# A minibinder at the loops and helices of a tautomerase family protein

This site poses a mixed chemical problem: proline and tyrosine rings lie among lysines, arginines and aspartates, so a binder must cover nonpolar surface while accommodating charges of both signs. The target is a tautomerase family protein from Pseudomonadota, and the binder is a helical protein of 70 residues. All structures and outcomes here are computational predictions, with no experimental measurements behind them.

Target sequence: MPLVRVSLLRGKPRPYRAAILENIYQAMIETFNVPEDDRFMVLTEHDPEELVFSRSYMGMDRSDGFVLIQLTISNTRTQEQKNALFARIVERLGKDPGVRPDDVMISLVEGDKGNWSFGHGLAQYVR

Starting binder: MSSSSSSASLAAALAFIERYGDQMSPEEFDRYLDFLAKQLAADNDDLSEEEWLSIRAEIVDHYEEIKRNN

Each round makes replacements in the working design, the best so far. Residues belong to the binder unless marked as the target's.

## The proline patch and its surroundings

Round 1. Is the Phe16Leu, Glu28Asp, Asp43Gln variant a stronger binder than the starting design?

Prediction: No, far weaker. Originally, Phe16 lies against target Pro13, Pro15, Tyr16 and Pro97, Glu28 meets target Pro13, and Asp43 forms a salt bridge with target Arg100. The variant cannot be placed reliably. Losing the ring or the charge pair could each contribute.

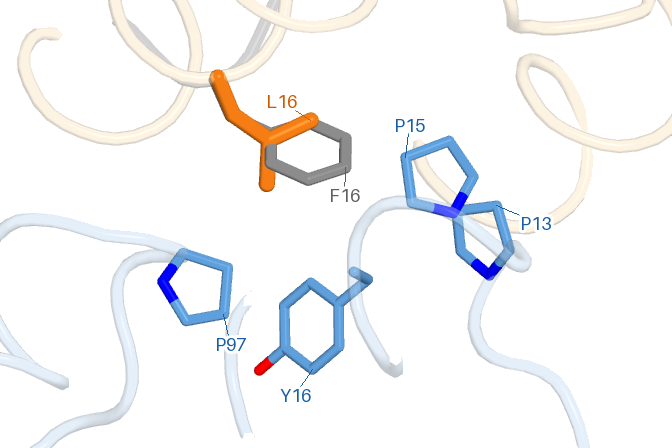
Phe16Leu overlaid on the earlier pose, with the old side chain gray, the new one orange and target Pro13, Pro15, Tyr16 and Pro97 blue. Throughout, dashed lines are the polar contacts of just the one model drawn; only those that persist from model to model count as bonds in the text.

Round 2. How do Arg19Met, Lys38His and Ala42Gly affect binding?

Prediction: Unfavourably; binding suffers. Arg19 pairs with target Asp96 and hydrogen-bonds to the backbone of target Lys95, whereas neutral methionine only grazes the aspartate. Asp43 also loses its packing against target Arg100. Positions 38 and 42 have little contact to lose, so the missing arginine is a plausible cause.

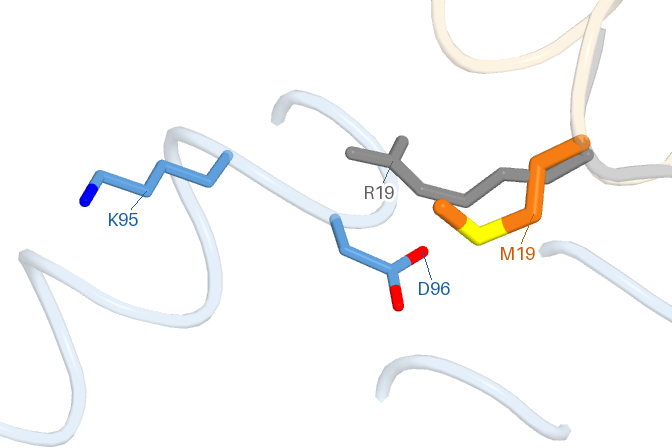
Arg19Met beside target Lys95 and Asp96.

Round 3. Does combining Tyr20Glu, Arg31Asn and Lys38Leu improve binding?

Prediction: No, it is a large regression. Tyr20 covers target Pro15 and Ala19 and hydrogen-bonds to target Asp96, while Arg31 and Lys38 only brush the surface. No dependable pose emerges for the variant, possibly because glutamate removes the ring and brings one acid near another.

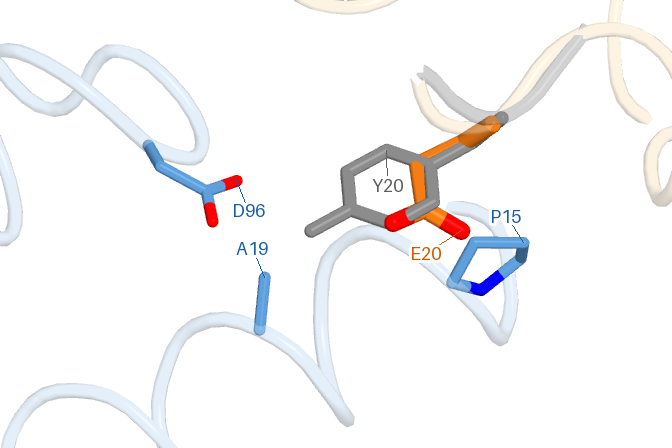
Tyr20Glu overlaid on the earlier pose, with target Pro15, Ala19 and Asp96.

Round 4. Is Ile59Leu affinity-enhancing, affinity-reducing or affinity-neutral?

Prediction: Affinity-enhancing, and Leu59 enters the working design. Neither side chain makes lasting target contact from this position in helix 3. Elsewhere, Arg19 loses its hydrogen bond to target Lys95 and Asp43 its packing against target Arg100. The contacts do not explain the gain, though leucine may fit better within the binder.

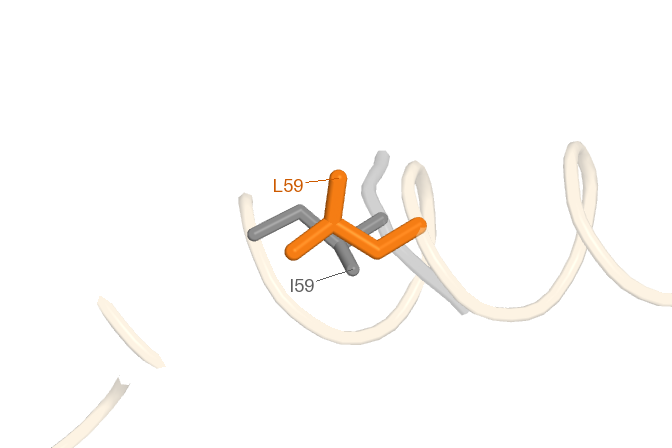
Ile59Leu, with no target residue close enough to draw.

## Where helices 1 and 2 meet the target

Round 5. Is the Glu28Gln, Phe35Met variant a stronger binder than the working design?

Prediction: No, much weaker. In the working design, Glu28 touches target Pro13 and pairs with target Arg14, while Phe35 rests on target Lys12, Tyr16 and Gly65. The variant's placement is uncertain. Neutralising the acid or exchanging a rigid ring for a flexible chain might be responsible.

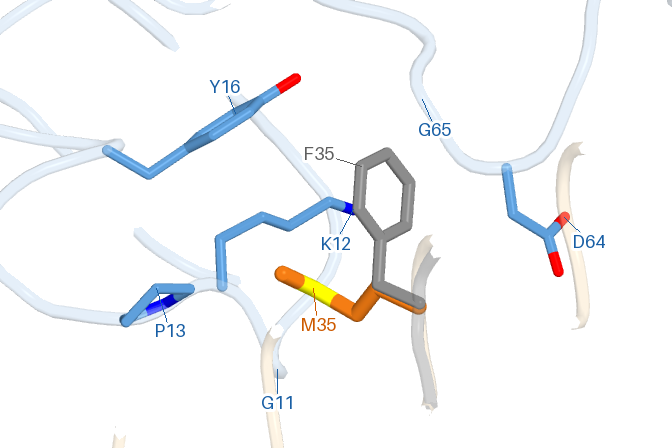
Phe35Met overlaid on the earlier pose, near target Lys12, Tyr16 and Gly65.

Round 6. What effect do Tyr20Lys and Leu59Ile have on binding?

Prediction: A very unfavourable one. Lys20 keeps tyrosine's contact with target Pro15 but loses those with target Ala19 and Asp96, and Phe16, Met24 and Phe35 each lose a packing partner. Tyrosine may help seat this whole face, although the variant also undoes the helpful replacement at position 59.

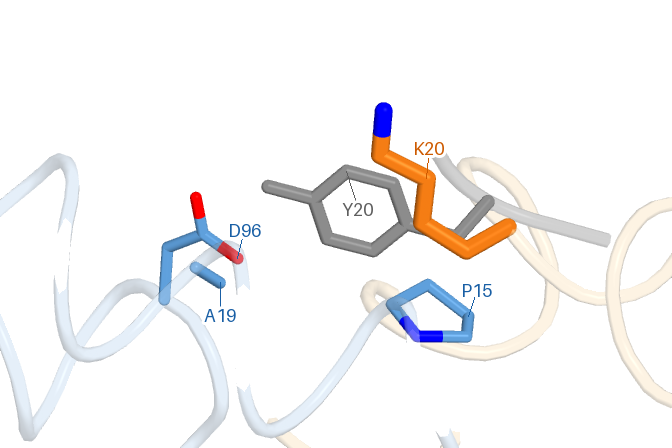
Tyr20Lys beside target Pro15, Ala19 and Asp96.

Round 7. Does Phe35Asn represent an improvement in binding?

Prediction: No, a severe regression. This replacement alone leaves the binder without a reliable pose. A short, polar amide is probably a poor substitute for nonpolar surface against the ring of target Tyr16 and the hydrocarbon stem of target Lys12.

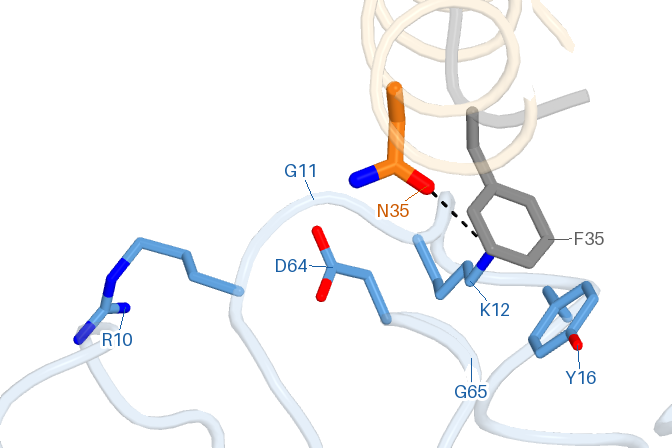
Phe35Asn near target Lys12, Tyr16 and Gly65.

Round 8. Do Arg19Asp, Arg31Pro and Tyr32Glu together enhance affinity, reduce it or leave it unchanged?

Prediction: They reduce it greatly. Arg19 ordinarily pairs with target Asp96, Arg31 skims target Gly11, and Tyr32 lies against target Pro13. The variant yields no convincing complex. Repulsion between acids, a proline within helix 2 and the loss of a ring are all possible causes.

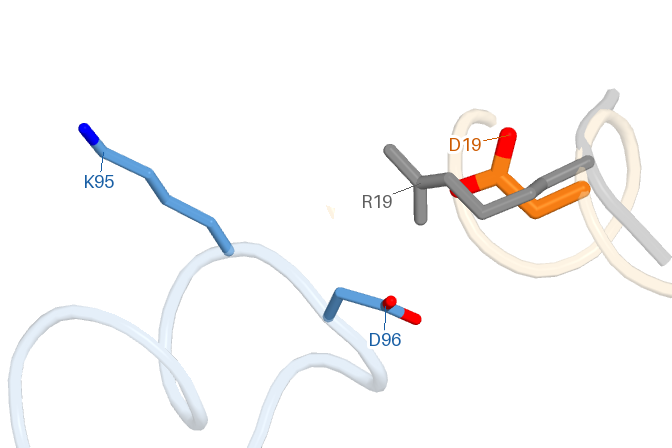
Arg19Asp overlaid on the earlier pose, with target Lys95 and Asp96.

## Along helix 2

Round 9. Is the Arg31Gln, Lys38Asp, Ala42Val variant a stronger binder than the working design?

Prediction: Yes, stronger, and all three replacements are carried forward. Gln31 settles against target Gly11 and Lys12, where arginine made only glancing contact. Val42 reaches target Arg100, which alanine did not, although Gln39 loses its packing there. Asp38, unlike the unengaged lysine, sits near the like charge of target Asp64. Added packing may outweigh that repulsion, but no replacement can be credited alone.

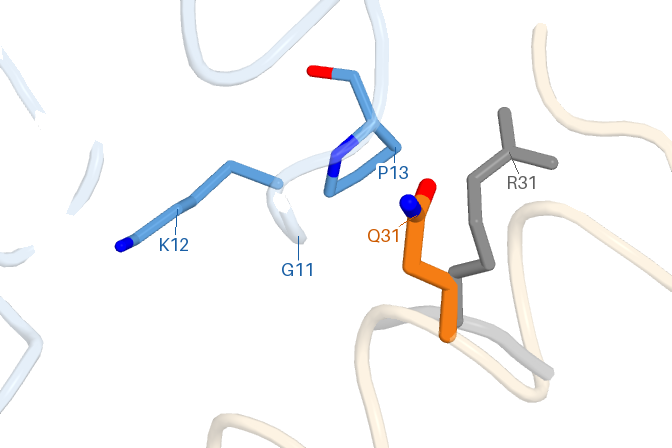
Arg31Gln beside target Gly11, Lys12 and Pro13.

Round 10. How does Phe29Glu affect binding?

Prediction: Unfavourably; binding suffers greatly. Neither residue holds a target contact, though Phe16 loses touch with target Pro13. The interface offers little explanation. Phe29 may support the binder's fold in a way that a charged side chain cannot.

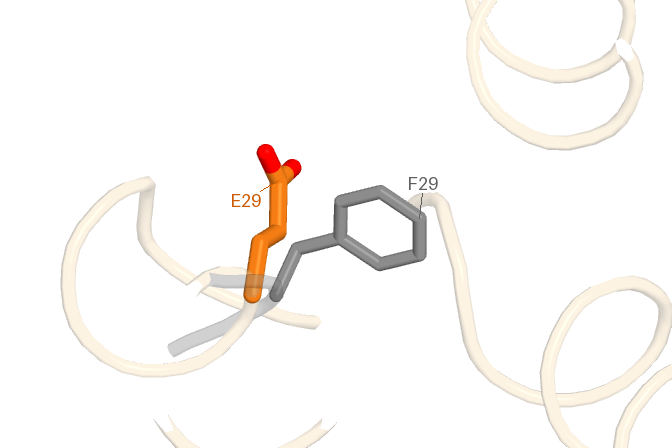
Phe29Glu, with no target residue near enough to show.

Round 11. Do Glu28Asp and Phe35His improve binding?

Prediction: No, they are a regression. Asp28 still meets target Pro13. His35 keeps contact with target Lys12 and Tyr16, adding a hydrogen bond to the latter, but loses target Gly65. Gln39 also gives up its hydrogen bond to target Ser63. Histidine's new bond may not repay the cost of removing water from a polar ring, though the shorter acid could matter too.

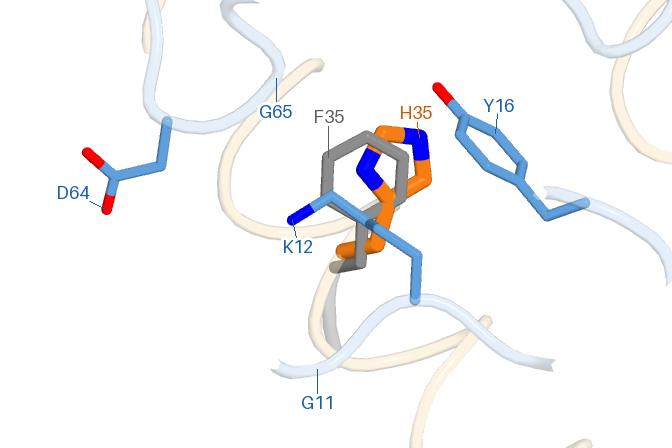
Phe35His near target Lys12, Tyr16 and Gly65.

Round 12. Is the pairing of Ser5Ala and Phe35Val affinity-enhancing, affinity-reducing or affinity-neutral?

Prediction: Affinity-enhancing, and both join the working design. Position 5 stays out of the interface. Val35 retains target Lys12 and Tyr16 but not Gly65, and Asp38 gains hydrogen bonds to target Ser63 and the backbone of target Asp64. Gln31 moves onto target Pro13 as Phe16 and Tyr32 leave it. A compact nonpolar residue may let helix 2 settle differently, although Ala5 could contribute by favouring a helix.

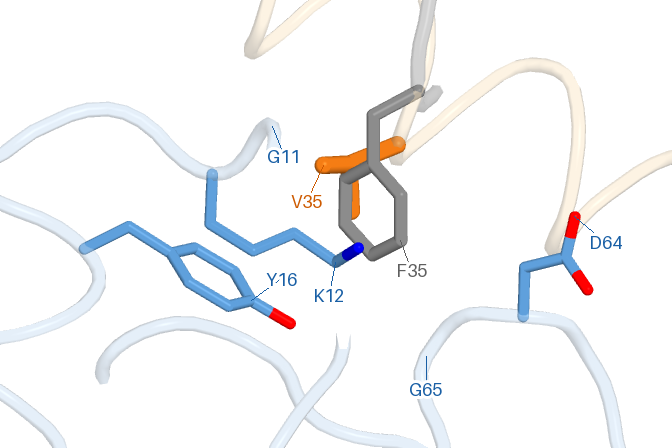
Phe35Val near target Lys12, Tyr16, Asp64 and Gly65.

## The interface and its margins

Round 13. Is the Ala12Lys, Phe29Glu variant a stronger binder than the working design?

Prediction: No, far weaker. Ala12 lightly touches target Gly94 and Gly98, Phe29 has no regular target partner, and the variant cannot be positioned with confidence. Lysine might crowd the glycines, but Phe29Glu is already very damaging alone.

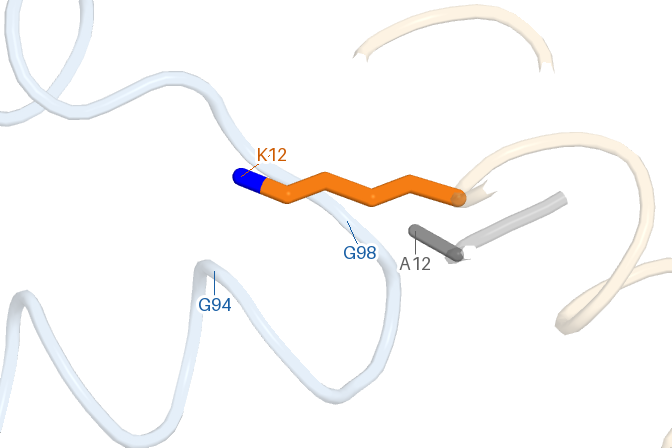
Ala12Lys beside target Gly94 and Gly98.

Round 14. What is the effect of Arg19Glu and Asp38Glu on binding?

Prediction: Strongly unfavourable. Reversing the charge at position 19 removes the salt bridge and packing with target Asp96. The longer Glu38 keeps the backbone hydrogen bond to target Asp64 but loses the bond to target Ser63. Both charge and reach may matter.

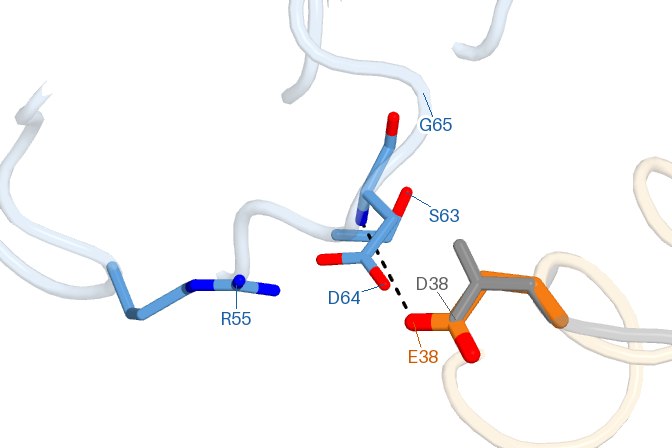
Asp38Glu with target Arg55, Ser63, Asp64 and Gly65.

Round 15. Does the Arg19Gln, Tyr20Lys, Gln31Glu variant improve binding?

Prediction: No, it is a major regression. Lys20 takes over the salt bridge to target Asp96, which Gln19 hardly reaches, but tyrosine's cover of target Pro15 and Ala19 disappears. Glu31 keeps target Pro13 and loses target Gly11. A relocated charge pair apparently cannot make up for these losses.

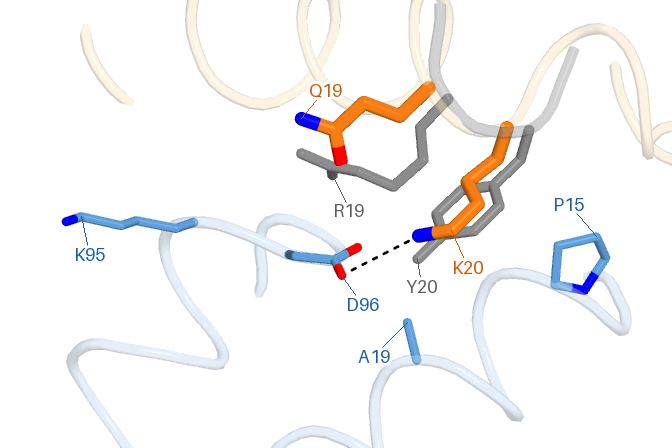
Tyr20Lys and Arg19Gln with target Pro15, Ala19, Lys95 and Asp96.

Round 16. Is Asp30Glu affinity-enhancing, affinity-reducing or affinity-neutral?

Prediction: Affinity-neutral, or nearly so, and Asp30 stays. Neither acid engages the target from this helix 2 position, so lengthening the side chain while keeping its charge probably changes little.

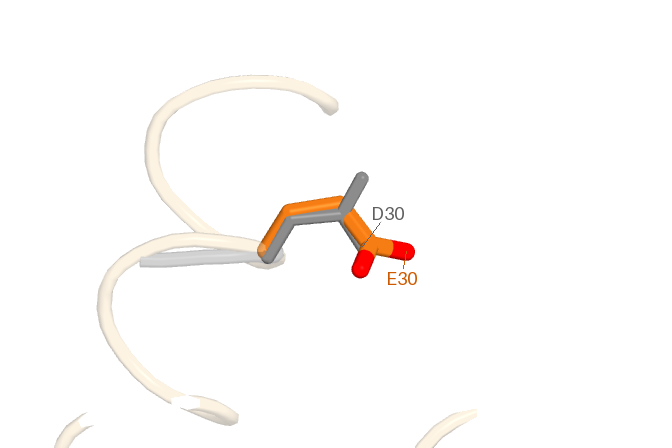
Asp30Glu, with no target residue close enough to draw.

Round 17. Is the Glu18Ser variant a stronger binder than the working design?

Prediction: No, roughly equivalent, and it is not adopted. Unlike its helix 1 neighbour Arg19, neither residue makes persistent target contact, which may explain why this charge is dispensable.

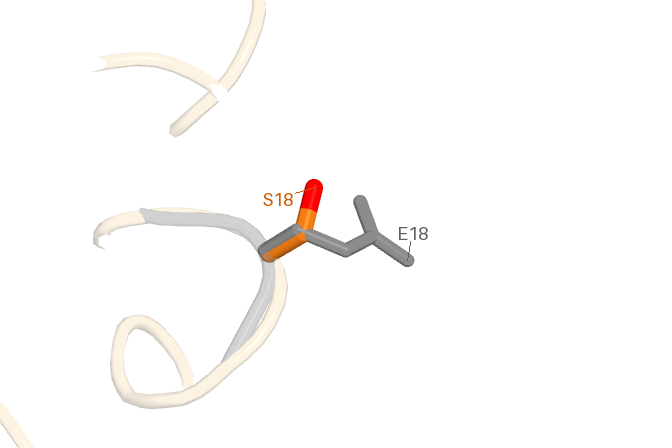
Glu18Ser, with no target residue near enough to show.

Round 18. How do Phe16Glu, Val42Ser and Val60Leu affect binding?

Prediction: Very unfavourably. Phe16 nestles against target Pro15, Tyr16 and Pro97, and Val42 against target Asp61, Ser63 and Arg100, while Val60 lies outside the interface. The variant has no trustworthy pose. Making both packing residues polar is a likely cause, though the effects cannot be separated.

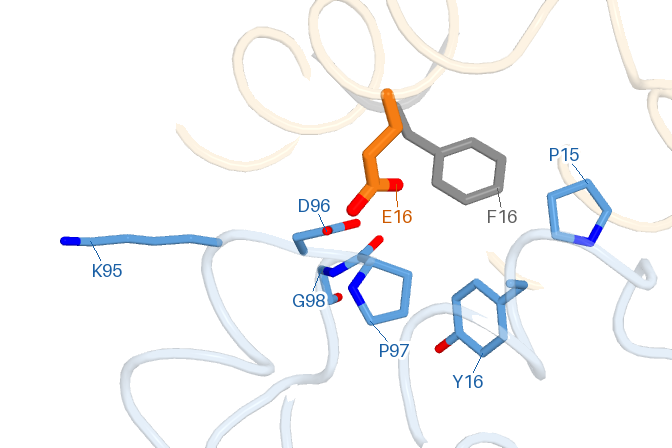
Phe16Glu overlaid on the earlier pose, near target Pro15, Tyr16 and Pro97.

## The whole interface

The best design comes from round 12 and is predicted to bind far better than the start, with a confidently modelled interface. It carries Ser5Ala, Arg31Gln, Phe35Val, Lys38Asp, Ala42Val and Ile59Leu.

Final binder: MSSSASSASLAAALAFIERYGDQMSPEEFDQYLDVLADQLAVDNDDLSEEEWLSIRAELVDHYEEIKRNN

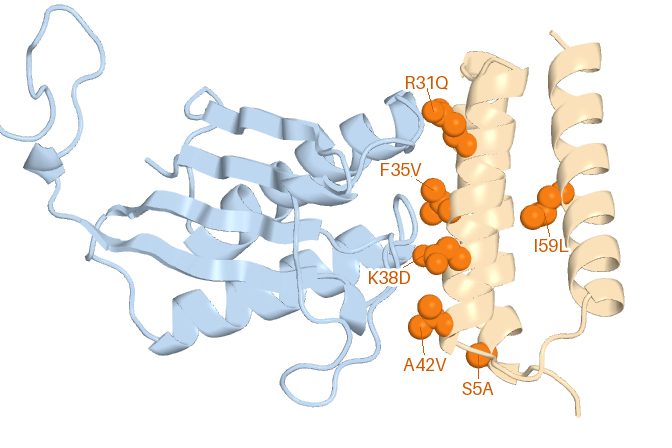
The final complex, with the target pale blue, the binder pale orange and side chains that differ from the start as orange spheres.

On helix 1, the predictions favour aromatic rings beside a positive charge: Phe16 against target Pro15, Tyr16 and Pro97, Tyr20 spanning target Pro15, Ala19 and Asp96, and Arg19 paired with that aspartate. Nonpolar Met24, in the following loop, covers target Pro13 and Pro15, though no alternative is tried.

On helix 2, they favour compact nonpolar residues at 35 and 42, neutral Gln31 against target Gly11 and Pro13, and a short hydrogen-bond acceptor at 38 for target Ser63 and Asp64. The acids Glu28 and Asp43 pair with target Arg14 and Arg100 respectively, while Tyr32 meets target Tyr16 and Gln39 bonds to the backbone of target Gly98. Many of these preferences rest on grouped replacements.

The predictions favour avoiding acids at 16, 19 and 20, lysine at 20 and polar side chains at 35. They also favour keeping Phe29 and Leu59, which matter even without steady contact with the target.